Client: My target is the pullulanase secretion protein PulS, from Enterobacterales: MRGLMLLTAVVPLMLVGCQQATTPVTPLTQASQAHQIASLIAGTRYLKNQCAYPGLPADGQIELAAYKAADRRGWQLTSGVAERSEQLYQQLLHDATPQAIQCQEFRQLLQPFITTLPKA

The starting binder is a nanobody: QLQLVESGGGLVQAGGSMRLSCAASGTGDILSIGWHRQAPGKQRELVARIVLMFPKYDDSVKGRFTISRDNTKNTVYLQMNSLKVEDTAVYYCAAKASPPNNPRYVKSYWGQGTQVTVSS

The two are predicted to dock like this:
Amino acid sequence: MRGLMLLTAVVPLMLVGCQQATTPVTPLTQASQAHQIASLIAGTRYLKNQCAYPGLPADGQIELAAYKAADRRGWQLTSGVAERSEQLYQQLLHDATPQAIQCQEFRQLLQPFITTLPKA
Amino acid sequence: QLQLVESGGGLVQAGGSMRLSCAASGTGDILSIGWHRQAPGKQRELVARIVLMFPKYDDSVKGRFTISRDNTKNTVYLQMNSLKVEDTAVYYCAAKASPPNNPRYVKSYWGQGTQVTVSS
């Protein structure tokens, strides 16, 4: 048999360039992707600056690692991510949640991203 | 201003499943969004929330409930499985965000609530 093909011939047809052409990004999807990357940056800056979490690198390295995470997901980040991260960071600084509670939560929640950062 | 509208509540048998939706509309980045519930005669309590981009759950619902965000619809969902009579409550969508014209002041926003009733 053959045919199995299969099978396989169908698979290559589905994969040729169509992945890029068939993955349309809506304005809402772009905004969500930007928010997620900005959140990684803002939350990690909060751990560094407000929580004295040891070994975190300079802000530029945090940003670079977050952009690399977007690249690995195939996300095409447009303008405004750095501005969004600063806005979220300012929101965190002025949030009424006690800092100790926020630091405790972020230490746990951001571990997967922190492990990708260069050590300071 | 940010507006939150819940839907998806109703009557369900114990052991069953239900999915709540929260449609968010308005401007500004959302710092956190999630679900609280209030049973008759009890205080409102946190069920699950997404802070920045990370989900967190109350211990009473871990493994049974899943919070998620649809990047294409600006909508947050609470999937509730293995429902118990004790899950009966009004469920409120809640978010923390800054107003568009004052990014340094974080406010809480609440939906009007949706009733979930679990019968034995």

Where does it sit?

Consultant: On a mostly helical surface. The structures and binding effects I describe are model predictions, so experiments might show something different. Numbering is sequential along each chain, with no antibody scheme.

The binder's CDR2 residues Val51, Leu52, Met53 and Phe54 cover a target patch that includes Ser39, Leu40, Phe106, Leu109 and Leu110. In CDR1, Leu31 rests on target Leu92 and Asp95, while Asp29 contacts target Arg84 and Gln91. CDR3 lies along target Gln91, His94, Asp95 and Thr97.

Client: What does Val106Trp do in the binder's CDR3?

Consultant: It comes out far behind the start in the prediction. Valine sits against target Gln91 and His94, whereas the tryptophan design has no reliable placement. The indole may be too bulky for that spot.

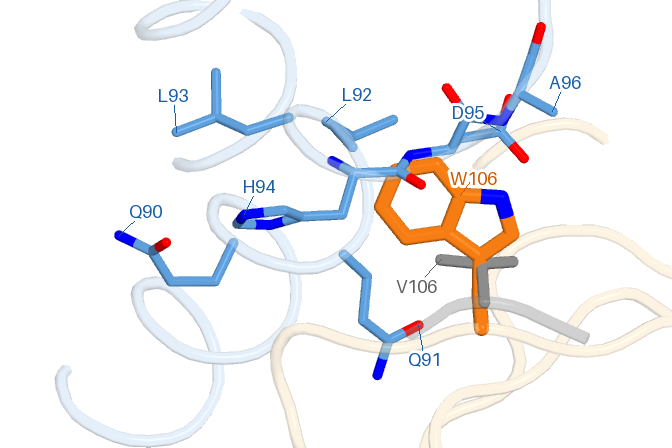
Val106Trp overlaid on the earlier pose near target Gln91 and His94, with the old side chain gray, the new one orange and target residues blue. Only one of the repeated predictions is pictured each time, with dashes for its possible hydrogen bonds; the discussion ignores those that don't recur across predictions.

Client: And Arg104Gly, in the same loop?

Consultant: Predicted binding is greatly reduced. Arginine leans on target His94, and with glycine the binding arrangement becomes uncertain. Losing the side chain and loosening the backbone could both contribute.

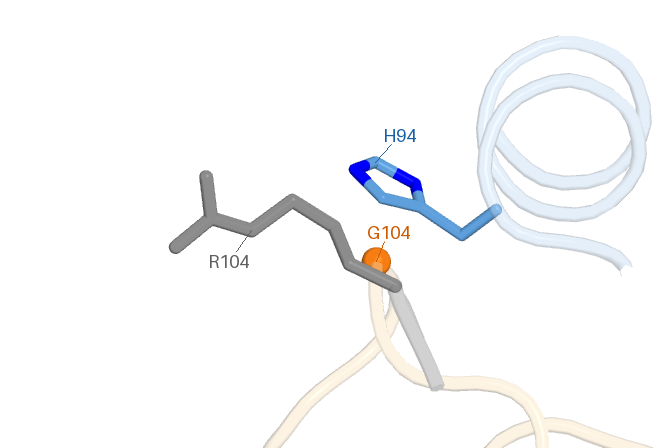
Arg104Gly beside target His94.

Client: How does Arg104Asn fare?

Consultant: Predicted binding is about unchanged. Asparagine keeps the packing against target His94 and adds a backbone-mediated hydrogen bond to it, suggesting that a positive charge is dispensable here. The start remains the working design, the one each substitution is made on and compared with.

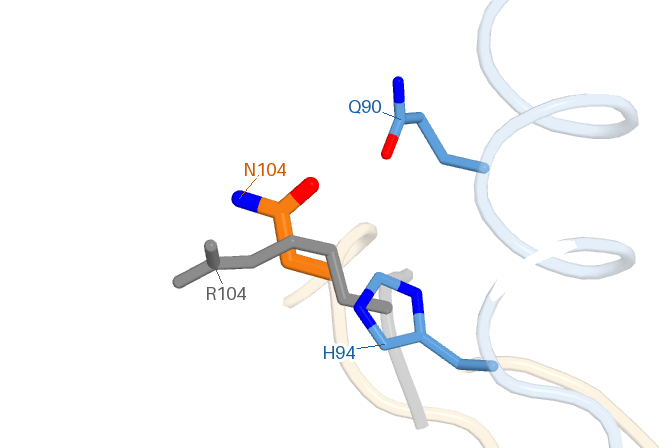
Arg104Asn with target Gln90 and His94.

Client: What about Lys56Asn in CDR2?

Consultant: It is predicted to boost binding, and joins the working design. Lysine only grazes target Glu105, while the shorter, neutral asparagine settles against it, so fit may matter more than opposite charges. Elsewhere, binder Phe54 gains packing on target Phe106, and binder Pro103 on target Gln90. Binder Ser98 loses its packing against target Gln91, though a hydrogen bond links them.

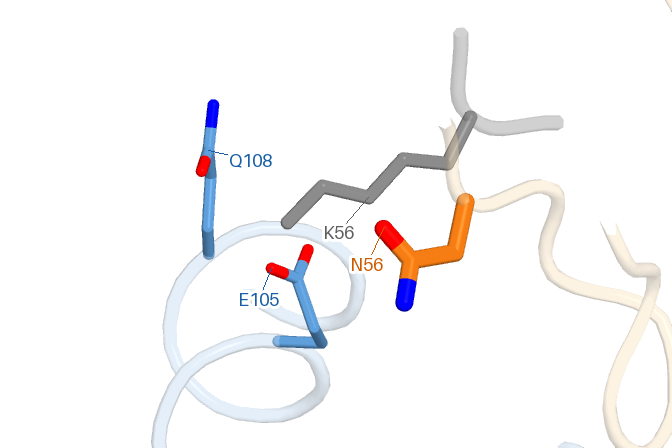
Lys56Asn with target Glu105 and Gln108.

Client: What happens with Val106Asp?

Consultant: It is computed to be strongly unfavorable. Valine's fit against target Gln91 and His94 gives way to an uncertain pose. Aspartate is similar in size, but its charge is probably costly to shield from water.

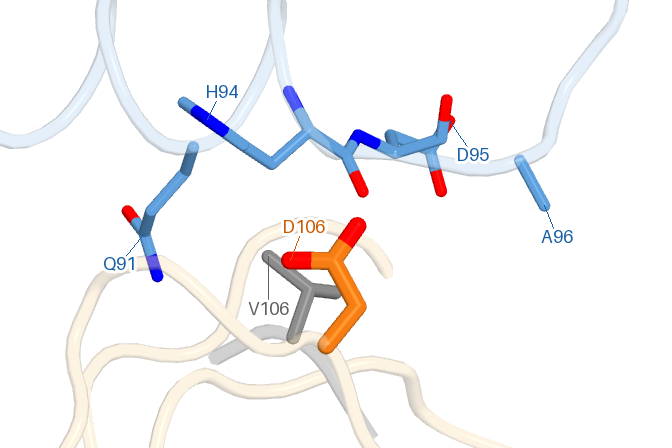
Val106Asp overlaid on the earlier pose near target Gln91, His94 and Asp95.

Client: And Arg104Lys?

Consultant: That design comes out behind in the prediction. In the working design, arginine hydrogen-bonds to target Gln90 as well as touching His94. Lysine keeps the charge but holds no lasting contact, perhaps because it lacks arginine's flat, hydrogen-bonding end.

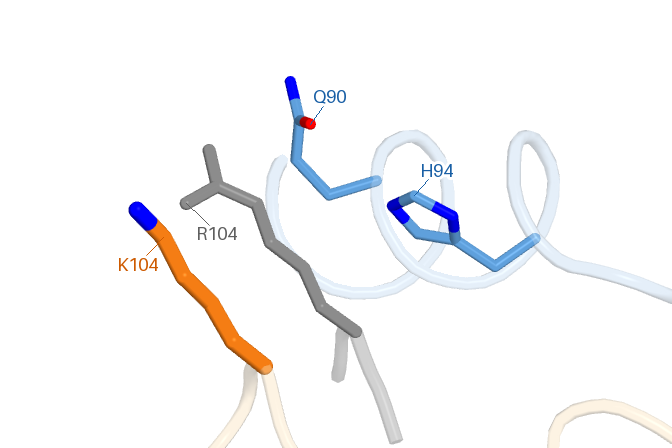
Arg104Lys with target Gln90 and His94.

Client: How about Ser98Tyr, also in CDR3?

Consultant: It is predicted to diminish binding sharply. Serine hydrogen-bonds to target Gln91, and the tyrosine design cannot be placed with confidence. Tyrosine also has a hydroxyl, but carries it much farther out, on a ring that may not fit.

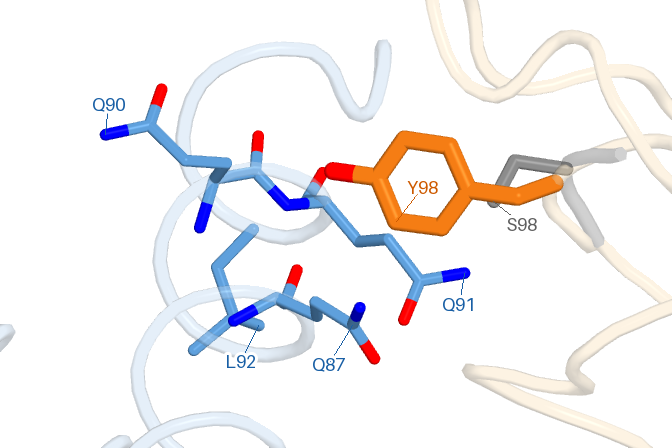
Ser98Tyr overlaid on the earlier pose near target Gln87, Gln90 and Gln91.

Client: What does Arg104Leu give?

Consultant: Much reduced predicted binding. No dependable pose replaces the one in which arginine meets target Gln90 and His94. Leucine's side chain cannot hydrogen-bond, which plausibly suits these polar neighbors poorly.

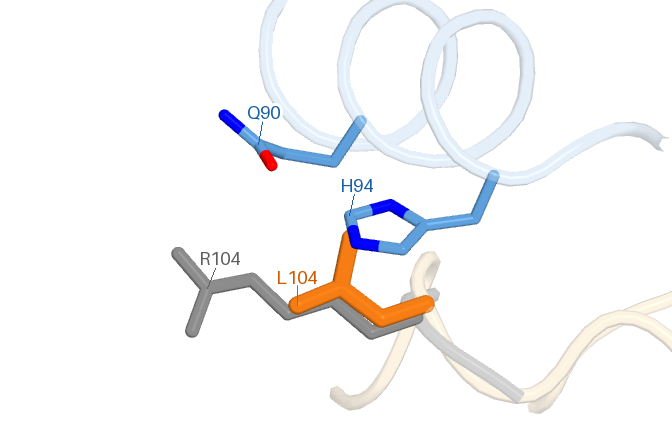
Arg104Leu overlaid on the earlier pose near target Gln90 and His94.

Client: And Val106Tyr?

Consultant: The prediction puts it far behind the working design. Valine's contacts with target Gln91 and His94 have no trustworthy counterpart, as the pose is unresolved. As with tryptophan, I suspect the ring needs too much room.

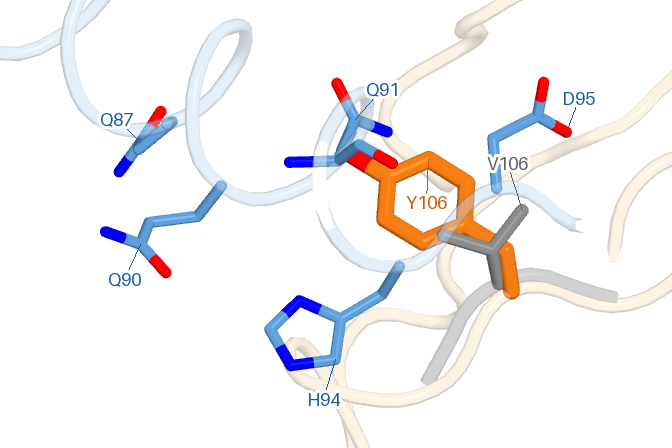
Val106Tyr overlaid on the earlier pose near target Gln91, His94 and Asp95.

Client: How does Arg104His compare?

Consultant: It is computed to be highly unfavorable, and the binder's placement is doubtful. Histidine may be unable to reproduce arginine's contacts with target Gln90 and His94. Since asparagine is tolerated in the starting design, the geometry of the polar group seems to matter more than length or polarity alone.

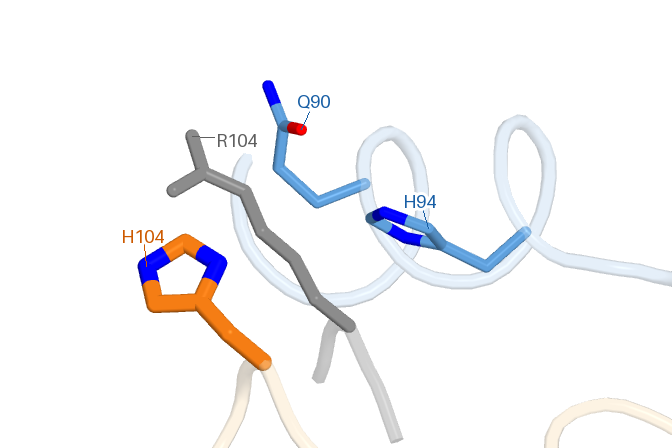
Arg104His with target Gln90 and His94.

Client: What about Val106Leu?

Consultant: Predicted binding is steeply reduced, with no convincing pose. Leucine stays hydrophobic, but adds a carbon and branches farther from the backbone. Taken with the other substitutions here, this suggests that target Gln91 and His94 suit a compact, nonpolar shape like valine's.

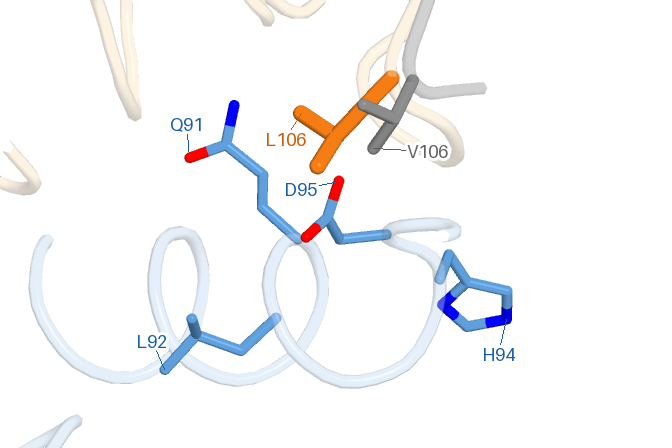
Val106Leu overlaid on the earlier pose near target Gln91, Leu92 and His94.

Client: And Ser98Asn?

Consultant: It comes out far behind in the prediction. Asparagine could in principle take over serine's hydrogen bond to target Gln91, yet no reliable complex emerges. Both replacements are larger than serine, so space may be tight.

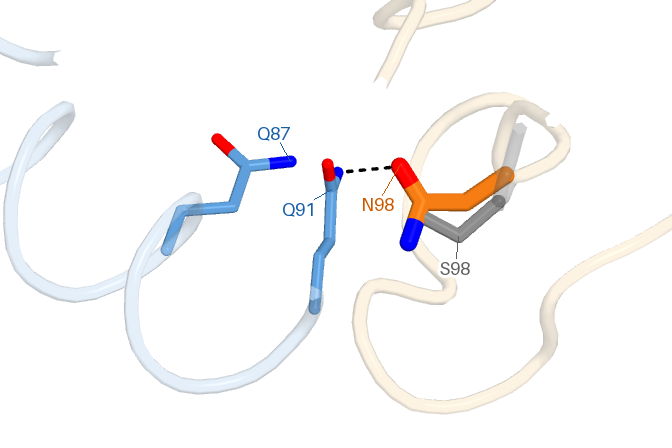
Ser98Asn with target Gln87 and Gln91.

Client: What does Asn102Asp do in CDR3?

Consultant: Predicted binding is improved, so the working design now carries Lys56Asn + Asn102Asp. Neither asparagine nor aspartate touches the target consistently at this position. The substitution adds a negative charge with little change in shape, but the contacts do not explain the gain.

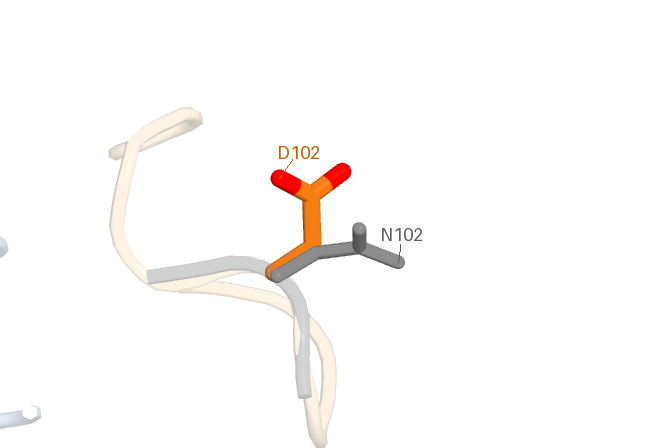
Asn102Asp, with no target residue near enough to be drawn.

Client: How about Lys96Arg, in the same loop?

Consultant: The prediction is roughly level, and lysine stays. Lysine lies against target Asp95, forms a salt bridge with it and hydrogen-bonds to target Thr97. Arginine keeps only the salt bridge, which suggests that the charge pair is the main contribution.

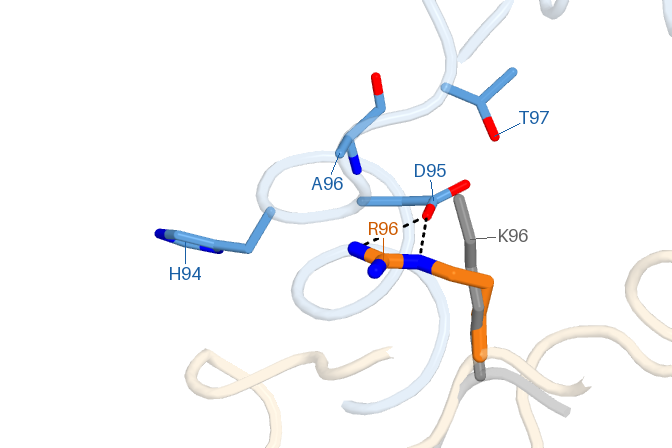
Lys96Arg with target His94, Asp95 and Thr97.

Client: And Lys96Val?

Consultant: It is predicted to diminish binding greatly. The links to target Asp95 and Thr97 disappear, valine finds no stable partner, and the binder adopts a different pose. That fits a long, positive side chain helping to anchor CDR3.

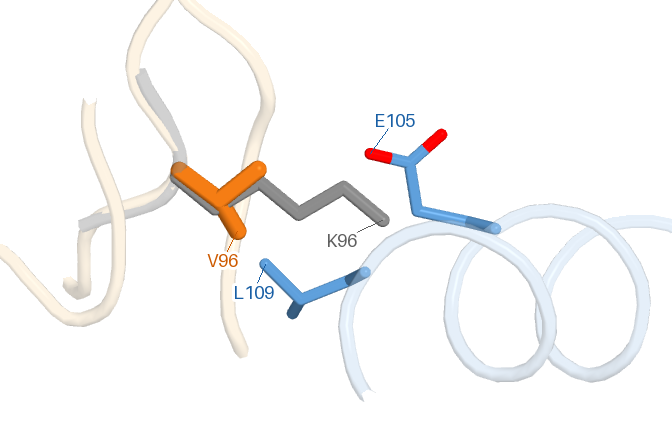
Lys96Val, with the old binder overlaid on the new pose near target Glu105 and Leu109.

Client: What happens with Asp29Lys in CDR1?

Consultant: It is computed to be very unfavorable. Aspartate has a backbone-mediated hydrogen bond to target Gln91, while the lysine design has no well-defined placement. Charge reversal may be responsible, since aspartate pairs with target Arg84 in the starting design, although that salt bridge is not seen in the working design.

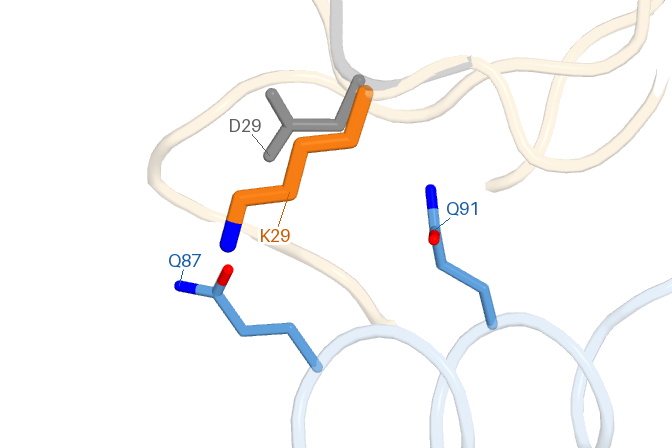
Asp29Lys overlaid on the earlier pose near target Gln87 and Gln91.

Client: And Met53Ala in CDR2?

Consultant: It comes out ahead in the prediction and is kept. Methionine rests on target Gln36 and Ser39; alanine still touches Gln36 and makes a backbone-mediated hydrogen bond to Ser39. Binder Arg49 also gains a hydrogen bond to target Gln102, and binder Asn56 gains packing against target Leu109. The smaller side chain may let the loop sit closer.

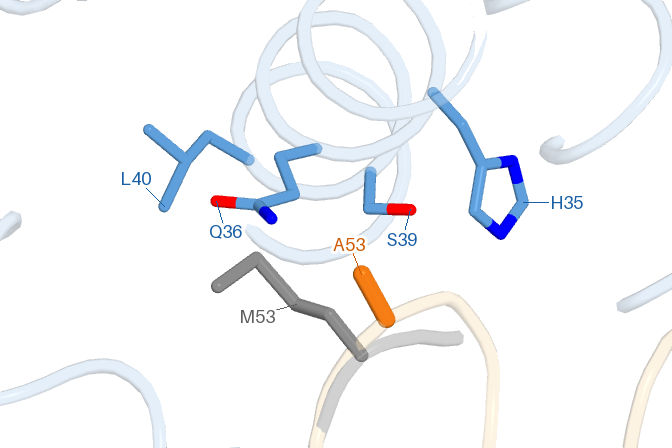
Met53Ala with target His35, Gln36, Ser39 and Leu40.

Client: Which design ranks best overall?

Consultant: Lys56Asn + Asn102Asp + Met53Ala, which is far ahead of the start in predicted binding and has a confidently modelled interface. Its sequence is: QLQLVESGGGLVQAGGSMRLSCAASGTGDILSIGWHRQAPGKQRELVARIVLAFPNYDDSVKGRFTISRDNTKNTVYLQMNSLKVEDTAVYYCAAKASPPNDPRYVKSYWGQGTQVTVSS

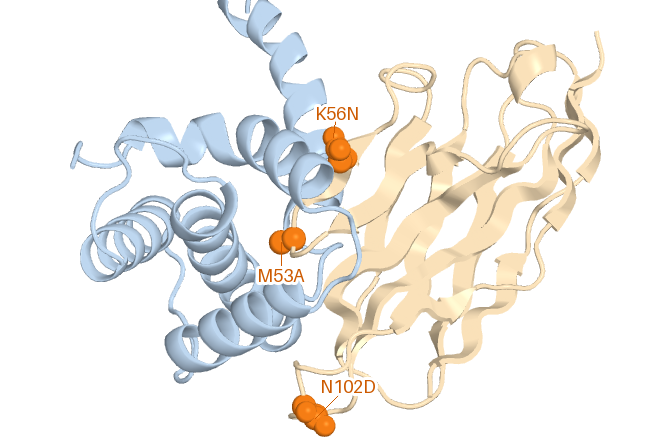
The whole final complex, with the target pale blue, the binder pale orange and side chains that differ from the start as orange spheres.

Client: So what does this target want from a binder?

Consultant: The predictions favor a hydrophobic core with closely fitted polar contacts around it. Binder Leu31, Val51, Leu52 and Phe54 together cover target Leu40, Leu88, Leu92, Phe106, Leu109 and Leu110, though no substitution tests those binder positions. Nearby, the binder does better in the predictions with a small alanine at 53 and an asparagine at 56, which joins binder Arg49 in engaging target Glu105.

In CDR3, the predictions favor lysine or arginine at 96 for target Asp95, a small serine at 98 for target Gln91, and a compact valine at 106 against target Gln91, His94 and Asp95. Binder position 104 suits arginine against target His94, with asparagine comparable in the starting design. Aspartate is preferred to asparagine at binder position 102, for reasons that remain unclear.

On the binder, the predictions argue against enlarging 98 or 106, placing aspartate at 106, swapping the positive residue at 96 for valine, reversing the charge at 29, or putting glycine, leucine, histidine or lysine at 104. Even substitutions that look conservative can reduce predicted binding along this stretch of the target.